# Side-chain swaps in a minibinder against an Anaerofustis glutaredoxin domain

The target was a glutaredoxin domain-containing protein from Anaerofustis, and the sequence used may represent just one domain of it.

Target sequence: MSRVTIYTTKTCPYCKMAKELLTQKGIDFEERILEFGSEELTELVKKTHHRTVPQIFFGEEFIGGYDDLQKYLTTKEFIEK

Starting minibinder, 82 residues: SPKEAFFDSLLRGVQSDDENVRLEAVDAGMHFAFKTGQKPLMARLHRAAEDDDPEEMARTINQMREVAEKIKDEDDFRAILN

The site ran from the target's Thr11-Cys12-Pro13-Tyr14 segment, across the loop residues His49 to Val53, to Phe36 and a helical patch of Leu41, Thr42 and Val45. The binder faced it mainly with helices 2 and 3. All structures and effects on binding described here came from computation, and none was measured. Each trial applied one or more swaps to the best binder so far, called the reference.

## Trial 1

The swaps p.Met42Phe/p.Ala43Gly were predicted to be harmful. Binder Met42 had rested against target Pro13 and Tyr14, with Ala43 just grazing Tyr14, but the variant could not be placed reliably. A rigid ring may have fitted less well than flexible methionine, or glycine may have loosened helix 3.

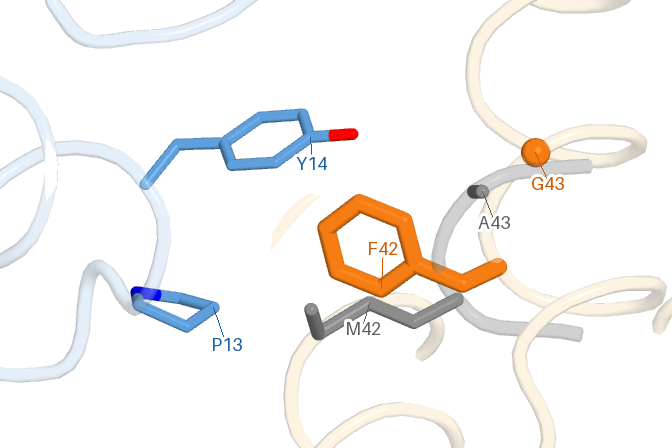
Binder p.Met42Phe/p.Ala43Gly near target Pro13 and Tyr14, with old side chains in gray, new ones in orange and target residues in blue. Here and below, any dashes link polar atoms that lie close in one sampled model; the description keeps to bonds found in a majority of the models.

## Trial 2

With p.Glu19Asp, predicted affinity was about the same. The shorter acid still touched target Val45, and binder Asn20 gained contact with target Gly37, including a backbone hydrogen bond. Side-chain length seemed to matter little here, and the reference kept Glu19.

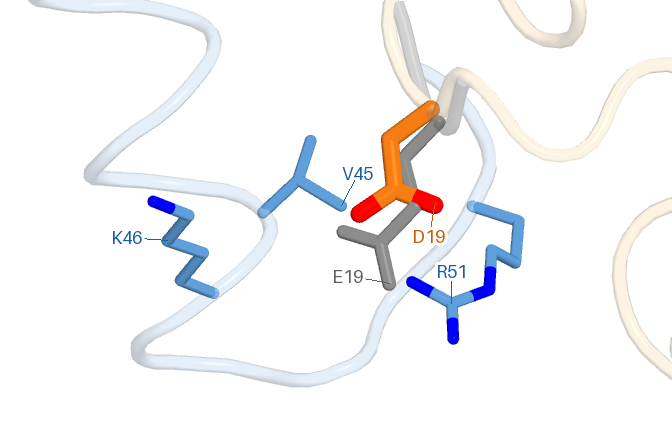
Binder p.Glu19Asp beside target Val45, Lys46 and Arg51.

## Trial 3

The pair p.Glu24Asp/p.Glu50Asp was inferior by the score. Binder Glu24 had lain against target Phe36, while Glu50 had hydrogen-bonded to target His50 and Thr52 and made a backbone hydrogen bond with Arg51. The variant had no dependable binding mode. Both swaps kept the charge but removed a methylene, suggesting that reach mattered at one position or both.

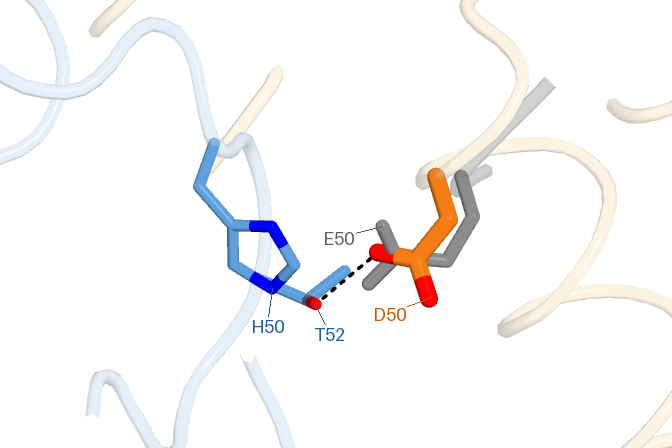
Binder p.Glu50Asp with target His50 and Thr52.

## Trial 4

Predicted binding was far stronger with p.Asn20Val, which became the reference. Binder Asn20 had touched and hydrogen-bonded to target Thr42; valine gave up that bond and nestled against Leu41, Thr42 and Val45. Binder Glu19 gained a hydrogen bond to target His49, and Glu24 reached target Leu41 and bonded to the Gly37 backbone, although Leu23 lost target Phe36. A compact hydrocarbon probably suited this largely nonpolar patch better than an amide, which is costly to strip of water.

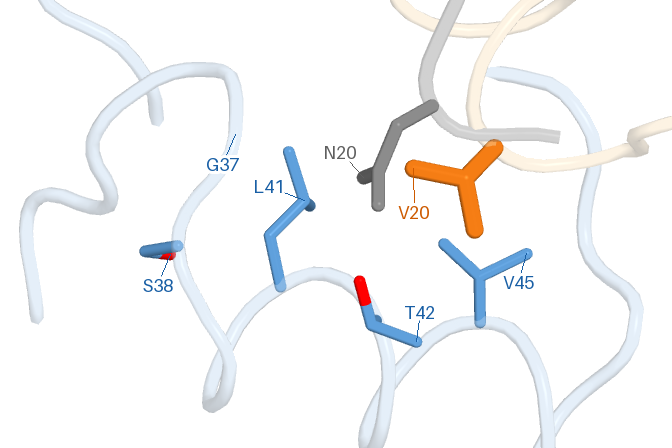
Binder p.Asn20Val among target Gly37, Ser38, Leu41, Thr42 and Val45.

## Trial 5

The variant p.Val20Tyr/p.Asp52Asn was expected to be a far weaker binder. Tyrosine kept target Leu41 but left Thr42 and Val45, instead touching Phe36 and hydrogen-bonding to the Gly37 backbone. Binder Glu24 lost both that backbone bond and its Leu41 contact. The ring was plausibly too large for valine's niche. Binder Asn52 still touched target Arg51, but the loss of a negative charge beside arginine may also have counted.

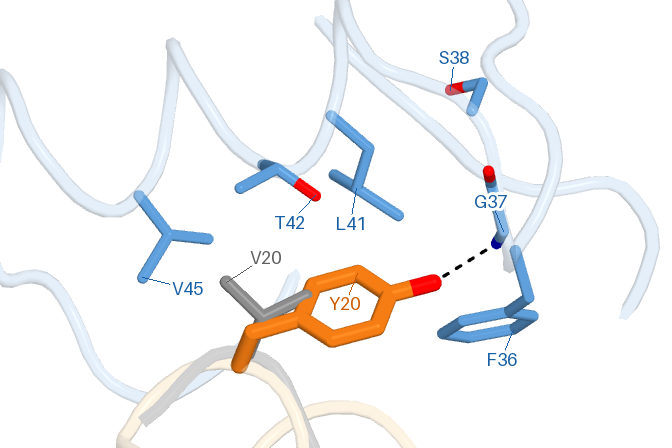
Binder p.Val20Tyr with target Phe36, Gly37, Leu41, Thr42 and Val45.

## Trial 6

Predicted affinity was lower for p.Glu24Asp/p.Asp27Glu. Binder Asp24 retained target Phe36 but no longer reached Leu41 or the Gly37 backbone. At binder position 27, glutamate kept Phe36 and traded hydrogen bonds with target Thr9 and Thr11 for contact with Val53 and a bond to its backbone. Binder Val20 also slipped off target Leu41. Shortening residue 24 was a plausible cause, though it was not tested alone.

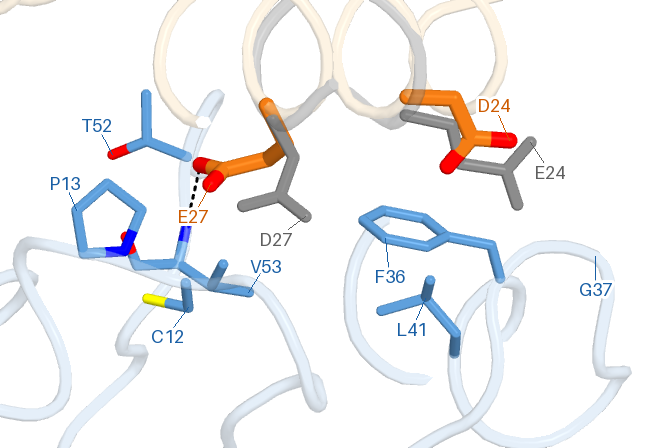
Binder p.Glu24Asp/p.Asp27Glu near target Phe36, Gly37, Leu41 and Val53.

## Trial 7

The swap p.Ala28Tyr was predicted to be harmless, though no real improvement. Binder Ala28 had made no consistent target contact, whereas tyrosine reached target Phe36. The added aromatic contact brought no evident benefit, and the reference stood.

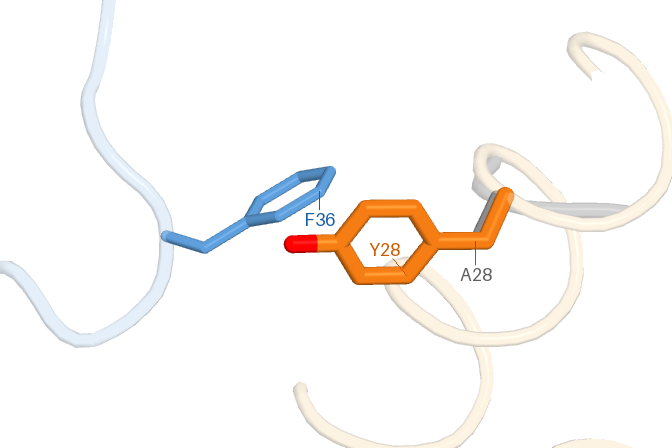
Binder p.Ala28Tyr next to target Phe36.

## Trial 8

By the score, p.Glu19Thr/p.Glu50Lys was far inferior. Binder Glu19 had contacted target Val45 and His49, and Glu50 had been hydrogen-bonded into the target's His50-Arg51-Thr52 stretch. No trustworthy complex emerged for the variant. Lysine cannot accept side-chain hydrogen bonds and would bring positive charge near target Arg51, making it the likelier culprit, but Thr19 could not be cleared.

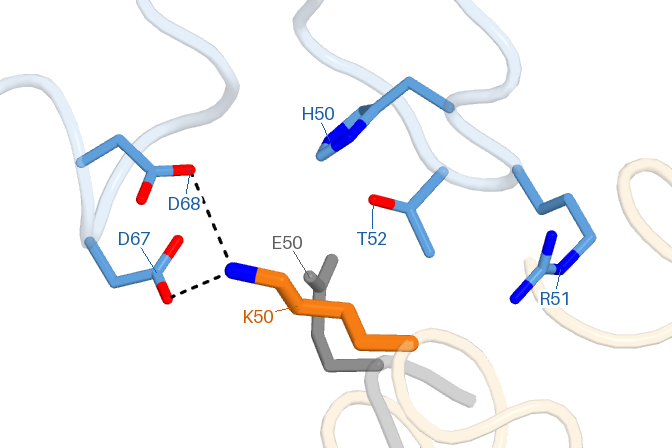
Binder p.Glu50Lys with target His50, Arg51, Thr52, Asp67 and Asp68.

## Trial 9

The combination p.Asp27Glu/p.Phe34Tyr was predicted to be helpful, and both swaps entered the reference. As in trial 6, binder Glu27 exchanged the bonds to target Thr9 and Thr11 for contact with Val53 and a bond to its backbone, while keeping Phe36. Tyr34 lay against target Pro13 as phenylalanine had, a favorable ring-on-proline pairing, and binder Met30 lost its Pro13 contact. Neither swap could take sole credit, but the result pointed further toward Asp24 as the liability in trial 6.

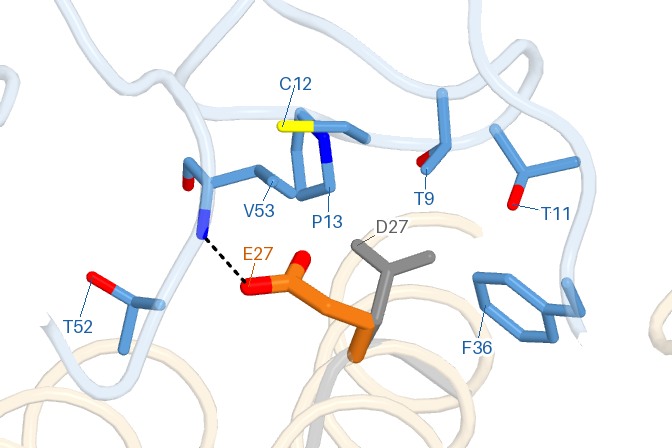
Binder p.Asp27Glu with target Thr9, Thr11, Phe36 and Val53.

## Trial 10

Predicted binding was essentially unchanged by p.Glu19Trp/p.Ala49Gln. Tryptophan gave up the bond to target His49 and spread over Leu41, Val45 and Arg51, while binder Gln49 firmed up alanine's faint contact with target Thr52. The binder shifted, taking its Val20 off target Thr42 and Val45 and onto Phe36. Gains and losses apparently cancelled, and neither swap was kept.

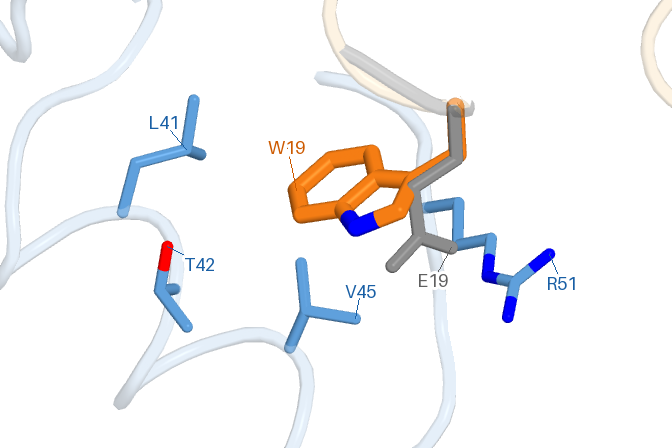
Binder p.Glu19Trp near target Leu41, Thr42, Val45 and Arg51, with the old binder laid onto the new pose.

## Trial 11

For p.Met42Glu/p.Ala49Ser, predicted affinity was far lower. Binder Met42 had covered target Pro13 and Tyr14, whereas Ala49 had only brushed target Arg51 and Thr52. The variant's position on the target was left uncertain. A carboxylate was probably a poor substitute for methionine against those rings, although serine may have contributed.

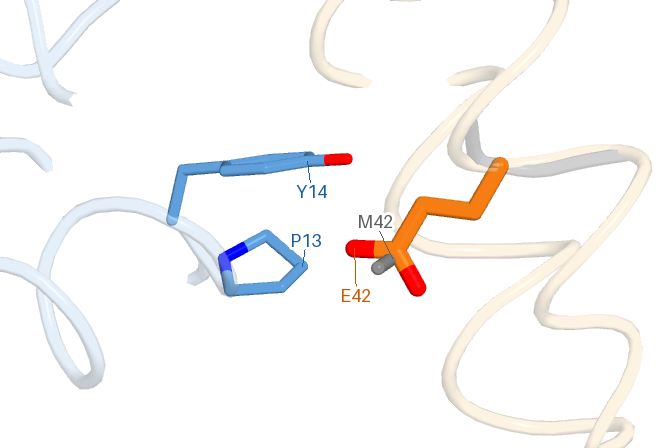
Binder p.Met42Glu facing target Pro13 and Tyr14.

## Trial 12

The swaps p.Val20Asn/p.Tyr34Arg were predicted to be very harmful. They removed the valine seated on target Leu41, Thr42 and Val45 and the ring covering target Pro13, and no convincing complex was obtained. Undoing trial 4 probably explained much of this. However, the starting binder had docked with Asn20, so Arg34 may have added to the damage.

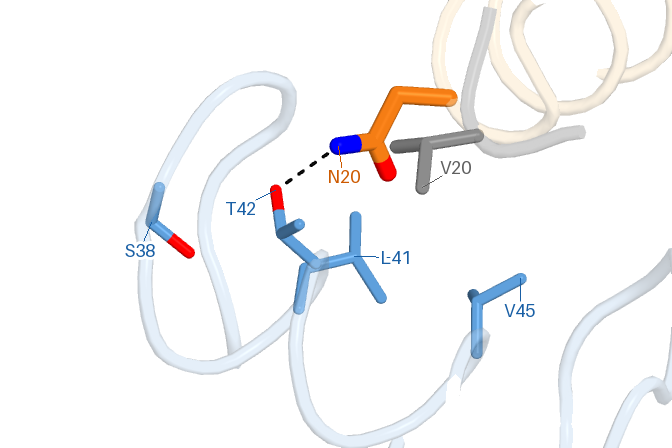
Binder p.Val20Asn with target Ser38, Leu41, Thr42 and Val45.

## Trial 13

Predicted binding was weaker with p.Glu24Gln/p.Glu27Gln. Binder Gln27 reproduced glutamate's contacts with target Phe36 and Val53, including the backbone bond. Gln24 kept Phe36 but lost Leu41 and the Gly37 backbone bond, and binder His31 lost a bond to the target Thr11 backbone. These changes pointed toward position 24, where a carboxylate may be the better hydrogen-bond acceptor, though both charges had been removed together.

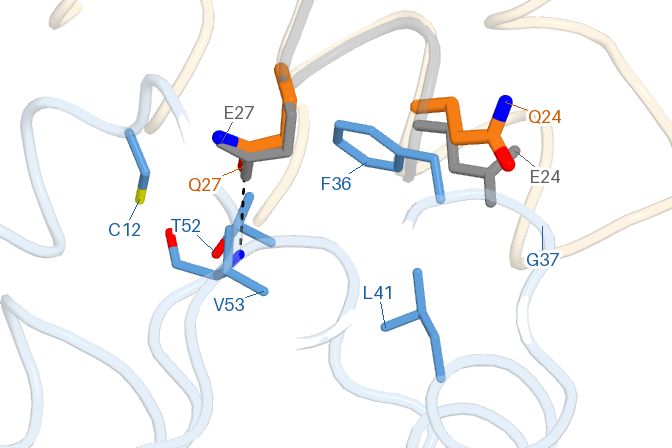
Binder p.Glu24Gln/p.Glu27Gln near target Phe36, Gly37, Leu41 and Val53.

## Trial 14

The single swap p.Leu23Met was inferior by the score. Methionine kept leucine's contacts with target Arg51 and Thr52 and extended to Val45. Binder Val20 meanwhile left target Thr42 and Val45 for Phe36, and Glu19 lost its bond to target His49. The longer chain seemed to crowd valine out, a cost that new bonds from binder Glu27 to target Thr9 and Thr11 did not repay.

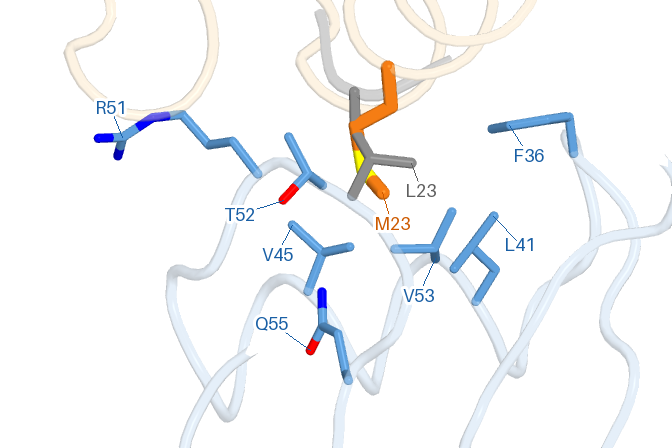
Binder p.Leu23Met among target Phe36, Leu41, Val45, Arg51 and Thr52.

## Trial 15

The variant p.Glu27Thr/p.Met30Asp was expected to be a stronger binder and became the reference. Threonine lost the bond to the target Val53 backbone but fitted against Cys12, Phe36 and Val53. Binder Asp30 touched target Pro13 as well as Tyr14, which Met30 had already contacted. Binder Leu23 gained target Val53, while Glu50 and His31 lost hydrogen bonds to target His50 and Thr11, respectively. Smaller side chains may have allowed a closer fit over this fairly nonpolar surface, but their separate contributions were unresolved.

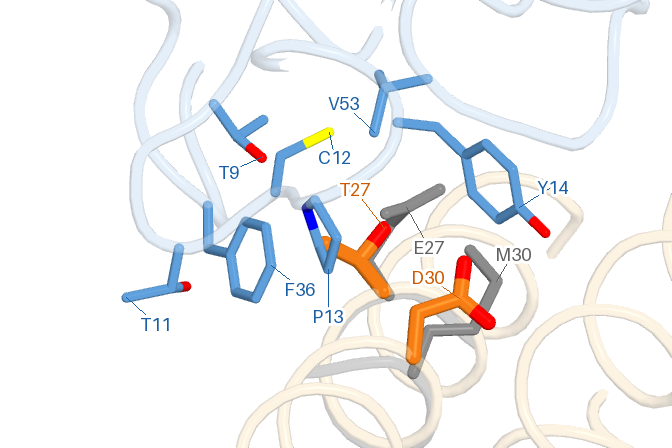
Binder p.Glu27Thr/p.Met30Asp with target Cys12, Pro13, Tyr14, Phe36 and Val53.

## Trial 16

Predicted affinity was lower after p.Glu50Gln. The amide removed a like-charge pairing with target Asp67 and preserved the backbone bond with Arg51, but lost both the hydrogen bond and the packing with Thr52. The carboxylate's hold on target Thr52 was apparently worth more than the repulsion cost, consistent with the pairs containing Asp50 or Lys50.

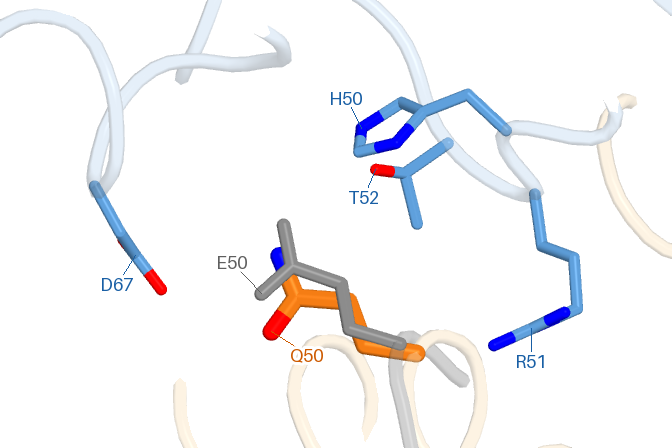
Binder p.Glu50Gln with target His50, Arg51, Thr52 and Asp67.

## Trial 17

The pair p.Ala28Tyr/p.Lys35Asn left predicted binding about level. Binder Tyr28 again reached target Phe36, as in trial 7, while neither lysine nor asparagine at binder position 35 engaged the target consistently. Both positions appeared peripheral, and the swaps were not retained.

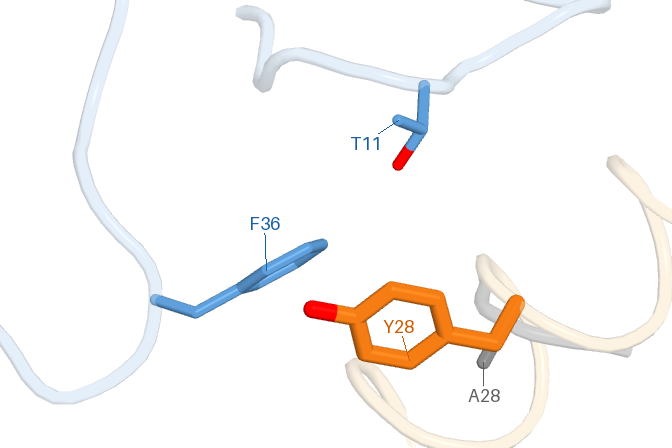
Binder p.Ala28Tyr beside target Thr11 and Phe36.

## The resulting binder

The best design was the reference from trial 15, which differed from the start by p.Asn20Val/p.Asp27Thr/p.Met30Asp/p.Phe34Tyr. It was far superior to the start by the score, and its interface was modelled with confidence.

Final sequence: SPKEAFFDSLLRGVQSDDEVVRLEAVTAGDHFAYKTGQKPLMARLHRAAEDDDPEEMARTINQMREVAEKIKDEDDFRAILN

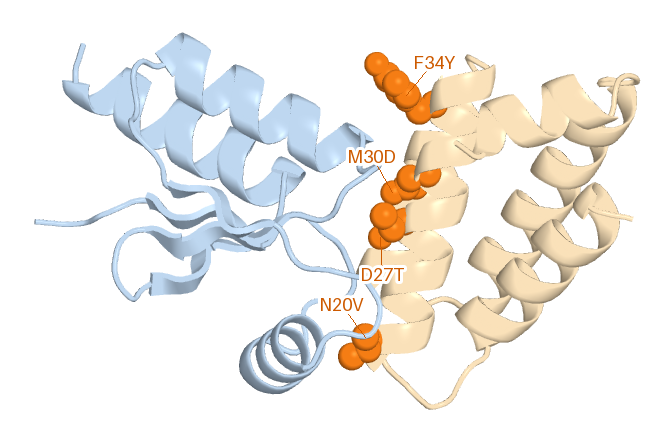
The whole final complex, with the target in pale blue, the binder in pale orange and side chains that differ from the start as orange spheres.

## What this target wants

The predictions favored a compact nonpolar side chain at binder position 20, with valine against target Leu41, Thr42 and Val45, and leucine rather than methionine beside it at 23. They favored glutamate at binder position 50, bonded to target Thr52 despite the nearby Asp67. Glutamate also looked preferable at 24, where it reached the target Gly37 backbone, although that evidence came only from paired swaps.

Around target Cys12, Pro13 and Tyr14, the favored arrangement was the small binder pair Thr27 and Asp30, an aromatic ring at 34 and methionine at 42. Binder His46 against target Tyr14 and Thr52, and Asp52 in a salt bridge with target Arg51, also supported the final modelled interface, though neither was tested on its own.

The predictions argued against an amide or bulky ring at binder position 20, shortening or neutralizing Glu24 or Glu50, and a positive charge at 50. Variants with arginine at 34, or phenylalanine or glutamate at 42, also fared poorly, always alongside another swap. Binder positions 19, 28 and 35 tolerated some changes without a predicted gain, so a good fit at the central positions appeared to matter more than extra contacts at the rim.